# Substitutions in an antibody Fv against a Eubacteriales holin

Target, a holin from Eubacteriales: MKHNITSKKWWKAAGIRALKTWAQSAVATIGATARTLGEVNWPIVLSTATLSATVSLLMNVGGLPELDDTDTDG

Starting Fv: VH: EVKLVESGGGLVQPGGSLRLACATSGFSFSYRDMSWVRQPPGKALEWLGFIRSILILYTTEYSASVKGRFTISRDNSQSSLYLQMNTLRAEDSATYYCARSHSHPDEPIKYWGQGTLVTVSA VL: DIVMTQSPSSLAVSAGEKVTMNCKSSQSVLDSFDEENYLAWYQQKPGQSPKLLIYWASTRASGVPDRFTGSGSGTDFALTISSVQAEDLAVYYCKQELTRHTFGGGTKLEIK

Folding the sequences together gives this model.
């Protein structure tokens, strides 16, 4: 596998990042919206985590953010 | 161009408080994890904590050395990062850097500010 | 917290020589989920902010010369500079990034 960018290794890394983002976002959403297991709004948790994971993938596709990020988005 | 500029450093008495700011530009601030790192004069770097991006709902994590005394926050509308330092001690004297991670929360810090000096002395 | 120990604390070499500095963690910094070692190397030249050199133990950051090579896994890591240049005068820090980030104490490199 090449040191810099390869299509196959790069996509595996992007997918792993998205899965980690999904899990971390799910934990954060549970913590922000519920104090007990019965209060967990699973549709909101899953939707929020999935959106965050999707944004993570799109950011990776949109500009190779590991190399340099000179774009400004508010 | 990514820019990070710290401010708010200065001289403060032990037990006092100080609020540092980091003005950022050149990137989508809301989608980036941000960190504070300090370095006492002539000593090693010390990570203080981070605040996550909107993707992880701006959650925070702190080093054991500052947990409970320091608070990291962000104002995404002004692309600014803050460090509130309370109950300051002489050992908190250091240059404080703000930093931006790569694109993923588990990745190392790539962009650093120039630092702002905090001196805690009686 | 994971303690990072760097050795030696300082060294001096002539330009063109090869140097190796070491970093040891008190616990493995390998994430079993993605199988990457969460170990980074930073360079701090006198009077400057730190600069990222290596992440994931062996991946060079953009713009870092090929003479810098990171190696190791688990708990034992090394940074090698194959032919030291005058501009490499700096303190080098390793940092684990697996859990609640921790820097090592640094290795100061001087050029004779």
């Amino acid at each position: 596998m090449k040191h810099n960018i390869t299509s196959k290794k790069w996509w595996k890394a992007a997918g792993i990042r998205a899965l980690k983002t999904w899990a971390q976002s799910a934990v954060a959403t549970i913590g922000a919206t519920a104090r007990t297991l019965g209060e967990v709004n699973w549709p909101i948790v899953l939707s929020t985590a999935t959106l965050s994971a999707t944004v993570s993938l799109l950011m990776n596709v949109g500009g190779l953010p590991e190399l340099d990020d000179t774009d400004t988005d508010g | 161009e990514v820019k990070l500029v710290e401010s708010g450093g200065g001289l403060v008495q032990p037990g006092g408080s100080l609020r540092l700011a980091c003005a950022t530009s050149g990137f989508s601030f809301s989608y980036r994890d941000m960190s504070w790192v300090r370095q006492p004069p002539g000593k090693a770097l010390e990570w203080l904590g981070f605040i996550r991006s909107i993707l992880i709902l701006y959650t925070t994590e702190y080093s054991a050395s500052v947990k409970g005394r320091f608070t990291i926050s962000r104002d995404n509308s002004q692309s600014s990062l803050y460090l509130q330092m309370n109950t300051l001690r002489a050992e908190d004297s250091a240059t404080y850097y703000c930093a931006r991670s790569h694109s993923h929360p588990d990745e190392p810090i790539k962009y650093w500010g120039q630092g702002t000096l905090v001196t805690v002395s009686a | 917290d994971i303690v990072m120990t760097q050795s030696p604390s300082s060294l001096a070499v002539s330009a063109g020589e090869k140097v190796t500095m070491n970093c040891k963690s008190s616990q493995s910094v390998l994430d079993s989920f993605d199988e990457e070692n969460y170990l980074a190397w930073y360079q701090q030249k006198p009077g400057q902010s730190p600069k990222l050199l290596i992440y994931w133990a062996s991946t060079r950051a953009s713009g870092v010369p090929d003479r810098f090579t990171g190696s190791g896994s688990g708990t034992d890591f090394a940074l090698t500079i194959s032919s030291v240049q005058a501009e490499d005068l700096a303190v080098y820090y390793c940092k684990q990034e697996l859990t609640r980030h921790t820097f090592g104490g640094g290795t100061k490199l001087e050029i004779k």

All structures and effects here come from computational prediction, not from an assay. Numbering is sequential along each chain, with H: marking the heavy chain, L: the light chain and no prefix the target.

## H:p.Tyr31Leu + H:p.Leu55Val

The binder bearing H:p.Tyr31Leu + H:p.Leu55Val is predicted to stick to the target far worse than the parent sequence. In the parent, H:Tyr31 rests against Val55 and Met59, while H:Leu55 in CDR-H2 touches Thr21, Ser52 and Val55 and makes backbone hydrogen bonds to Ser25 and Ser52. Both replacements are smaller and may underfill this helical surface, but the variant has no reliable pose to inspect.

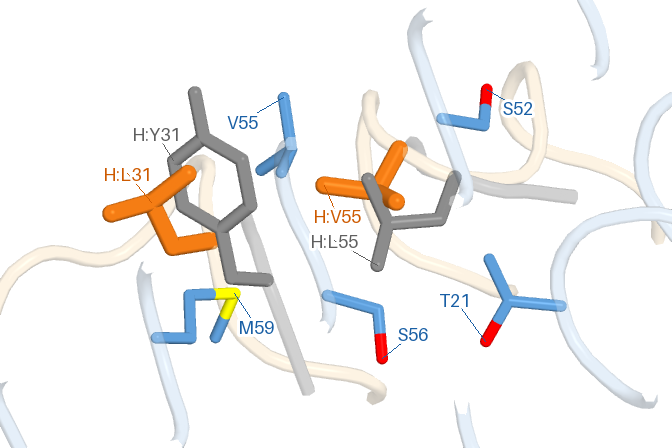
H:p.Leu55Val and H:p.Tyr31Leu near Ser52, Val55 and Met59, with old side chains gray, new ones orange and target residues blue. In every panel, a dashed line is a polar contact in that particular model; the description keeps to bonds found in a majority of the models.

## H:p.Gly26Tyr + H:p.Leu55Thr

Applied to this binder, H:p.Gly26Tyr + H:p.Leu55Thr is predicted to be highly detrimental to binding. H:Thr55 keeps the backbone hydrogen bonds but, in a shifted pose, packs only against Ser52. H:26 makes no lasting contact either way. Threonine, like valine, is short and β-branched, which suggests that leucine's reach matters.

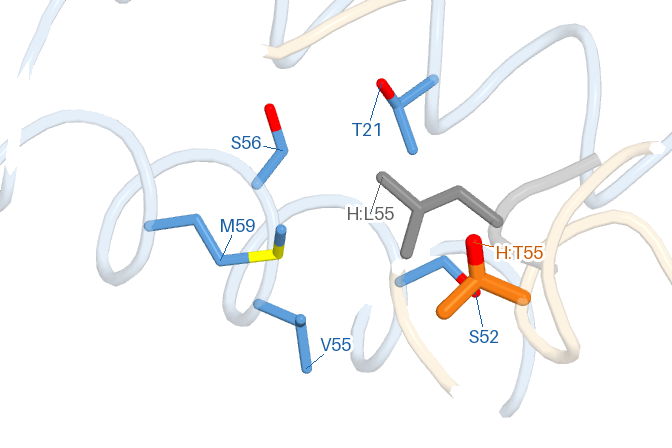
H:p.Leu55Thr near Thr21, Ser52 and Val55.

## H:p.Ser28Thr + H:p.Ile56Leu + H:p.Ser103Phe

With H:p.Ser28Thr + H:p.Ile56Leu + H:p.Ser103Phe in place, the binder is expected to bind worse. H:Leu56 keeps isoleucine's contacts with Thr21, Gln24 and Ser25, H:Phe103 gains Met59 and Asn60, and H:28 stays off the target. However, the pose moves, separating H:Tyr31 from Val55 and H:Leu55 from Thr21. The added aromatic packing may not repay these losses.

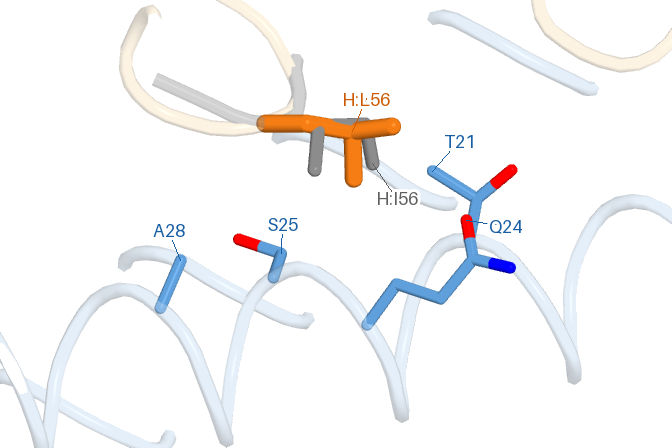
H:p.Ile56Leu near Thr21, Gln24 and Ser25.

## H:p.Leu55Val + H:p.Ile56Leu + H:p.His104Gly

The H:p.Leu55Val + H:p.Ile56Leu + H:p.His104Gly variant, set against the parent sequence, is a far weaker predicted binder. No dependable pose emerges. The substitutions reshape adjacent CDR-H2 packing residues and remove the CDR-H3 ring that lies against Arg17, so several supports may give way together.

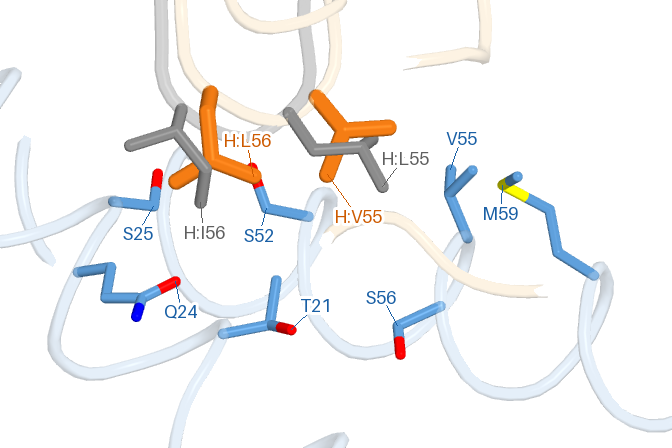
H:p.Leu55Val and H:p.Ile56Leu near Gln24, Ser25, Ser52 and Val55.

## H:p.Arg32Tyr + H:p.Ile56Leu + L:p.Glu97Asn

The binder bearing H:p.Arg32Tyr + H:p.Ile56Leu + L:p.Glu97Asn is predicted to hold the target less well than the parent sequence. H:Tyr32 packs against Met59, which arginine only grazes, but H:Leu56 loses Thr21 as the pose shifts. L:97 has no steady contact. Leucine's different branching may fit less well, though its effect is not isolated.

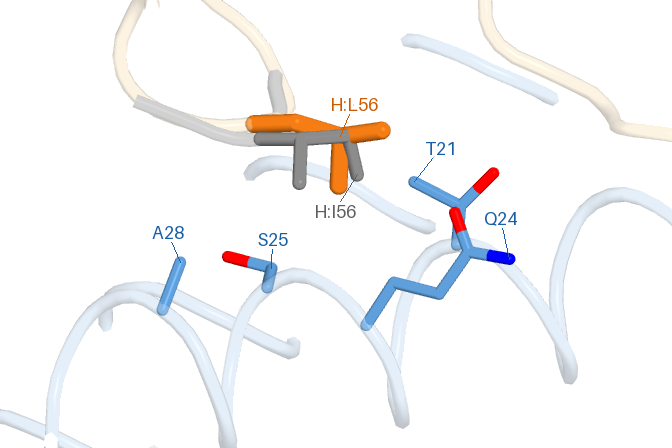
H:p.Ile56Leu beside Thr21, Gln24, Ser25 and Ala28.

## H:p.Phe27Arg + H:p.Arg100His

Applied to this binder, H:p.Phe27Arg + H:p.Arg100His is predicted to be roughly neutral for binding, and the parent stays. H:100 gives up its salt bridge to Asp69, while H:Arg27 merely brushes Glu66. Asp69 lies in a loop, where an exposed charge pair may contribute little.

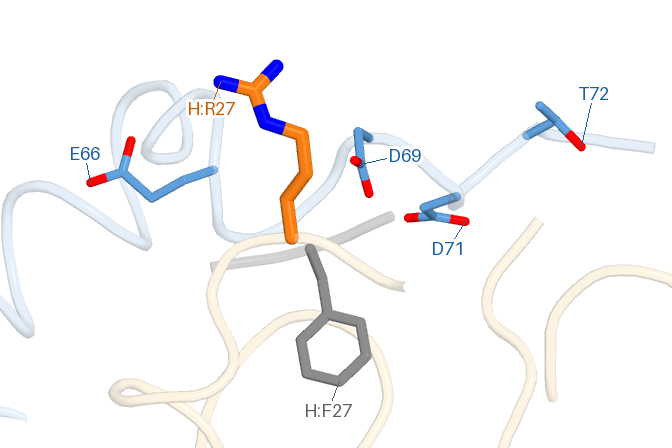
H:p.Phe27Arg near Glu66, Asp69 and Asp71.

## H:p.Ser28Asp + L:p.Asp34Asn

With H:p.Ser28Asp + L:p.Asp34Asn in place, the modelled binder binds worse. L:Asn34 in CDR-L1 still touches Ile16, but the neutral amide cannot keep the salt bridge to Lys20. H:Asp28 meanwhile brings a negative charge to the edge of Glu66. Either charge change could be responsible.

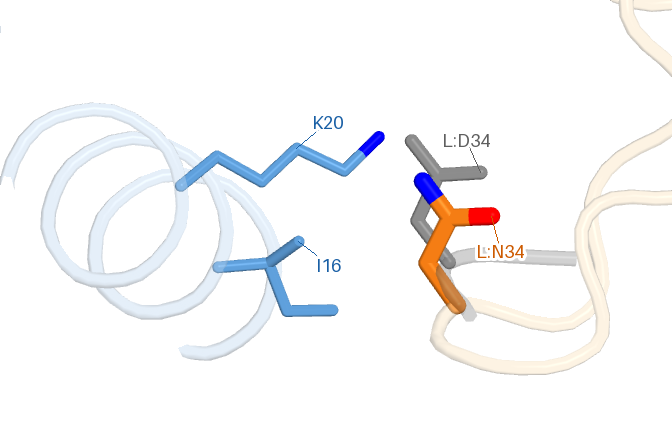
L:p.Asp34Asn near Ile16 and Lys20.

## H:p.Ser28Asn + H:p.Phe29Glu + L:p.Tyr55Val

The H:p.Ser28Asn + H:p.Phe29Glu + L:p.Tyr55Val variant is predicted to bind about as well as the parent sequence, which is retained. Neither heavy-chain position engages the target, and framework residue L:55 loses only a glancing contact with Glu66. The shifted pose brings H:His102 and H:Glu107 against Pro65 without evident benefit.

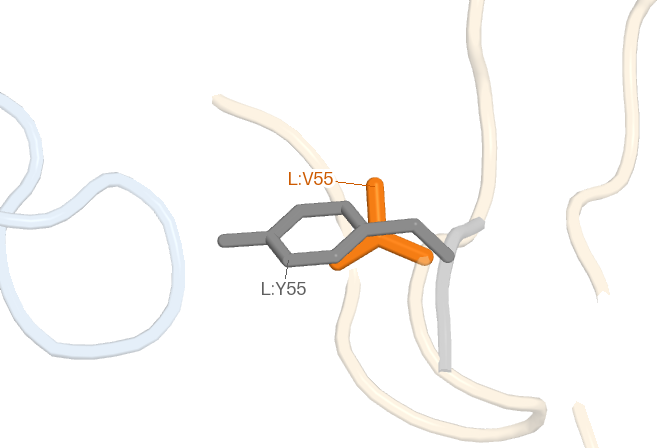
L:p.Tyr55Val, with the old binder overlaid on the new pose and no target residue close enough to draw.

## H:p.His102Leu + H:p.Pro105Asp + L:p.Asp31Gly

The binder bearing H:p.His102Leu + H:p.Pro105Asp + L:p.Asp31Gly is predicted to stick better and becomes the parent sequence. Where proline only skims Gln24, H:Asp105 packs against Arg17, forms a salt bridge with it and hydrogen-bonds to Asn60. H:His104 moves from Arg17 to Met59 and the Ser56 backbone. H:Leu102 remains peripheral, and L:Gly31 surrenders a salt bridge to Lys20. The new CDR-H3 network plausibly outweighs that loss, although no substitution is tested alone.

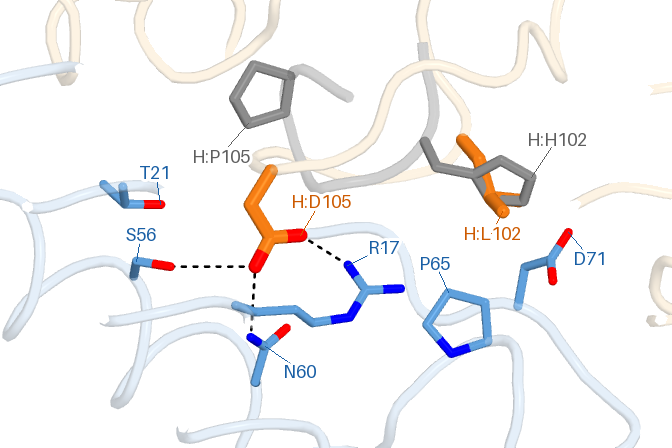
H:p.Pro105Asp and H:p.His102Leu near Arg17, Asn60 and Asp71, with the old binder overlaid on the new pose.

## H:p.Tyr111Trp + L:p.Tyr38Arg + L:p.Tyr55Val

Applied to the new parent, H:p.Tyr111Trp + L:p.Tyr38Arg + L:p.Tyr55Val is predicted to be detrimental to binding. L:Arg38 replaces a hydrogen bond to Lys20 with a nearby positive charge, which probably repels it. H:Trp111 loses tyrosine's packing on Asp73, and L:55 stays out of contact. The links from H:Asp105 to Asn60 and from H:Glu107 to Lys20 also break.

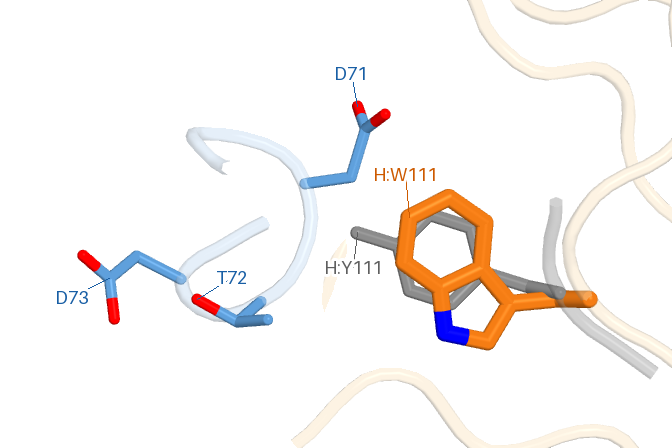
H:p.Tyr111Trp near Asp71, Thr72 and Asp73.

## H:p.Leu102Glu + H:p.Glu107Asp

With H:p.Leu102Glu + H:p.Glu107Asp in place, the binder is expected to bind less tightly. H:Glu102 loses leucine's faint contacts with Asp71 and Asp73. The shorter H:Asp107 pairs with Arg17 instead of Lys20, which H:Asp106 takes up. H:Asp105 loses its Arg17 packing and Asn60 hydrogen bond, suggesting that the placement of the acids matters more than added charge.

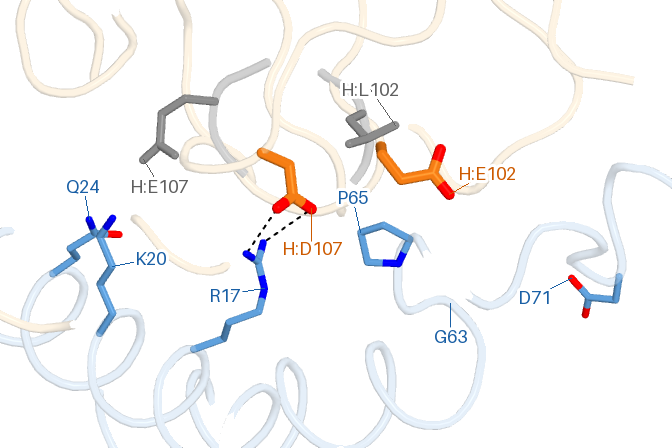
H:p.Leu102Glu and H:p.Glu107Asp near Arg17, Lys20 and Asp71.

## H:p.Ile56Tyr + L:p.Trp56Asn

The H:p.Ile56Tyr + L:p.Trp56Asn variant, compared with the parent sequence, is a weaker predicted binder. H:Tyr56 trades Ser25 for packing and a hydrogen bond at Thr21. In CDR-L2, L:Asn56 loses the indole's contact with Arg17. Aromatic rings suit arginine's flat, charged group, so this loss may outweigh the new bond.

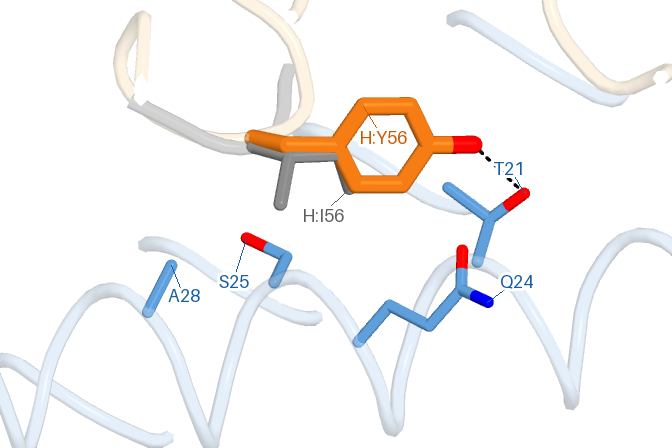
H:p.Ile56Tyr near Thr21, Gln24 and Ser25.

## H:p.Ser28Thr + H:p.Ile56Leu + H:p.Leu57Phe

The binder bearing H:p.Ser28Thr + H:p.Ile56Leu + H:p.Leu57Phe is predicted to stick far worse than the parent sequence. H:Thr28 stays clear and H:Leu56 keeps Gln24 and Ser25, while H:Phe57 retains Ala28 but exchanges Thr29 for Ser25 and Thr48. H:Arg52 loses its hydrogen bond to Gln24, and H:Leu55 loses its Ser25 bond and Ser52 packing. Together, the new side chains may unseat CDR-H2.

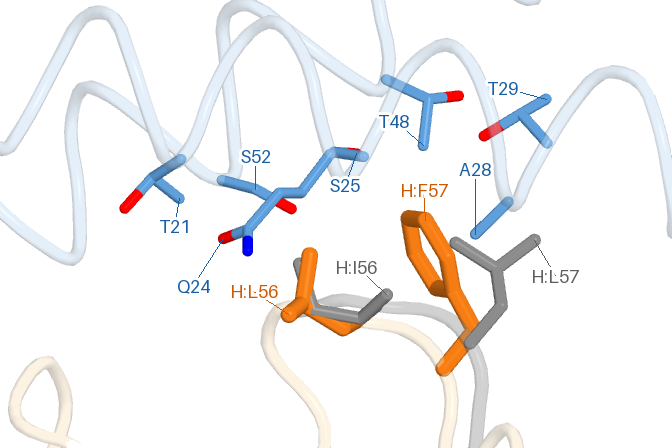
H:p.Leu57Phe and H:p.Ile56Leu near Gln24, Ser25, Ala28 and Thr48.

## H:p.Tyr31Leu + H:p.Asp105Tyr + H:p.Glu107Val

Applied to this binder, H:p.Tyr31Leu + H:p.Asp105Tyr + H:p.Glu107Val is predicted to impair binding. H:Leu31 preserves the Met59 contact. H:Tyr105 leaves Arg17 and Asn60 for Lys20 and Gln24, H:Val107 cannot form a salt bridge to Lys20, and H:His104 lets go of the Ser56 backbone. Removing these acids from a basic patch likely costs more than the ring recovers, even with L:Asp34 pairing with Lys20.

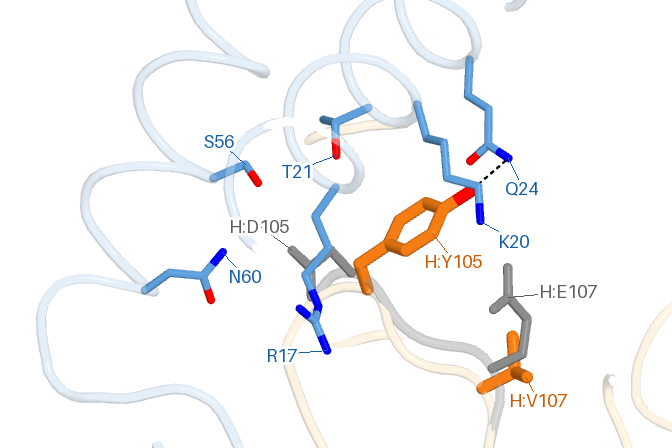
H:p.Asp105Tyr and H:p.Glu107Val near Arg17, Lys20, Gln24 and Asn60.

## H:p.Arg32Tyr + H:p.Leu57Phe + H:p.Asp105Thr

With H:p.Arg32Tyr + H:p.Leu57Phe + H:p.Asp105Thr in place, the modelled binder binds worse. H:Tyr32 only grazes Met59, and H:Phe57 again swaps Thr29 for Ser25 and Thr48. Neutral H:Thr105 abandons Arg17 and Asn60. As with tyrosine there, the H:His104 bond to the Ser56 backbone disappears, hinting that aspartate helps position its neighbor.

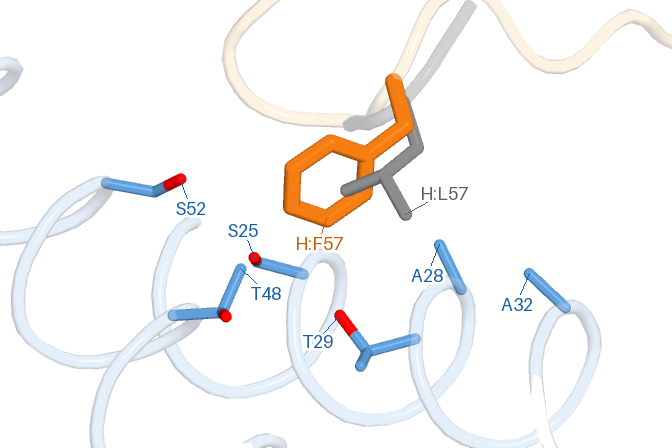
H:p.Leu57Phe near Ser25, Ala28, Thr29 and Thr48.

## H:p.Gly26Phe + H:p.Pro108Thr

The H:p.Gly26Phe + H:p.Pro108Thr variant is a stronger predicted binder and replaces the parent sequence. Neither position steadily touches the target before or after. H:Ile56 moves from Ser25 to Thr21, and H:Asp106 loses a salt bridge to Arg17. These contacts do not explain the gain. Replacing glycine and proline could alter loop shape indirectly.

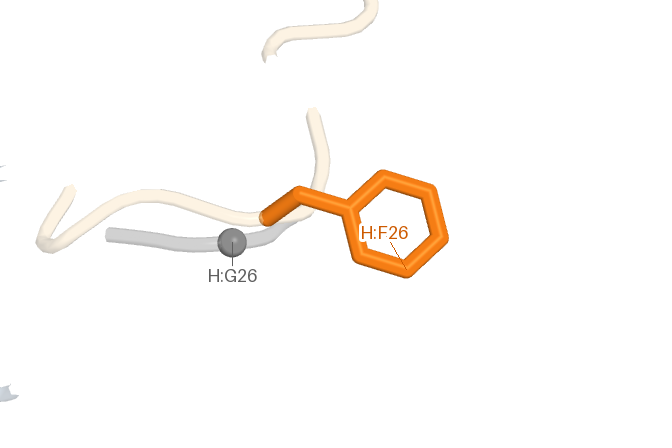
H:p.Gly26Phe, with no target residue near enough to draw.

## H:p.Leu55Val + H:p.His104Pro

The binder bearing H:p.Leu55Val + H:p.His104Pro is predicted to stick far worse than the parent sequence, and no credible pose results. In the parent, H:Leu55 covers Ser52, Val55 and Ser56, while H:His104 hydrogen-bonds to Ser56 and leans on Met59. Valine is shorter and proline cannot donate a hydrogen bond, so both holds on this helix probably suffer.

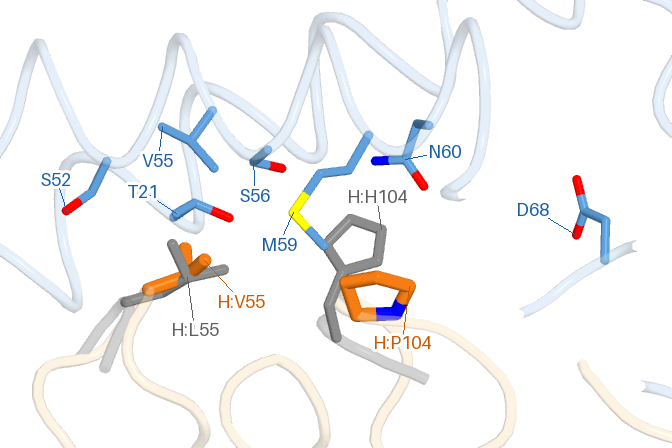
H:p.Leu55Val and H:p.His104Pro near Ser52, Val55, Ser56 and Met59.

## The resulting Fv

The best design carries H:p.Gly26Phe + H:p.His102Leu + H:p.Pro105Asp + H:p.Pro108Thr + L:p.Asp31Gly. It is predicted to bind far better than the starting Fv, with moderate confidence in the interface.

Final sequence: VH: EVKLVESGGGLVQPGGSLRLACATSFFSFSYRDMSWVRQPPGKALEWLGFIRSILILYTTEYSASVKGRFTISRDNSQSSLYLQMNTLRAEDSATYYCARSLSHDDETIKYWGQGTLVTVSA VL: DIVMTQSPSSLAVSAGEKVTMNCKSSQSVLGSFDEENYLAWYQQKPGQSPKLLIYWASTRASGVPDRFTGSGSGTDFALTISSVQAEDLAVYYCKQELTRHTFGGGTKLEIK

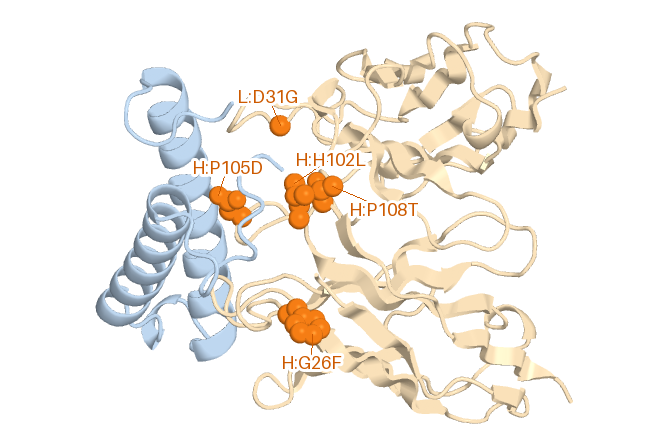
The final complex, with the target pale blue, the binder pale orange and side chains that differ from the start shown as orange spheres.

## What this target wants

The predictions favor aliphatic CDR-H2 side chains against the helices: H:Leu55 on Ser52, Val55 and Ser56, H:Ile56 on Thr21 and Gln24, and H:Leu57 on Ala28, Thr29 and Thr48. The H:Leu55 backbone bonds to Ser25 and Ser52, and H:Arg52 bonds to Gln24.

In CDR-H3, they favor a hydrogen-bonding ring at H:104 for Ser56 and Met59, beside a short acid at H:105 for Arg17 and Asn60. H:Tyr31 also covers Met59, L:Phe33 covers Ile16, Leu19 and Lys20, and the neutral L:Tyr38 bonds to Lys20. H:Tyr111 reaches Asp69, though this acidic loop appears less important.

The predictions most strongly disfavor designs with short, β-branched residues at H:55. They also disfavor those with leucine or tyrosine at H:56, phenylalanine at H:57, glycine or proline at H:104, a neutral replacement for H:Asp105, asparagine for L:Trp56, or a positive charge facing Lys20. Every design combines substitutions, so these preferences remain inferences.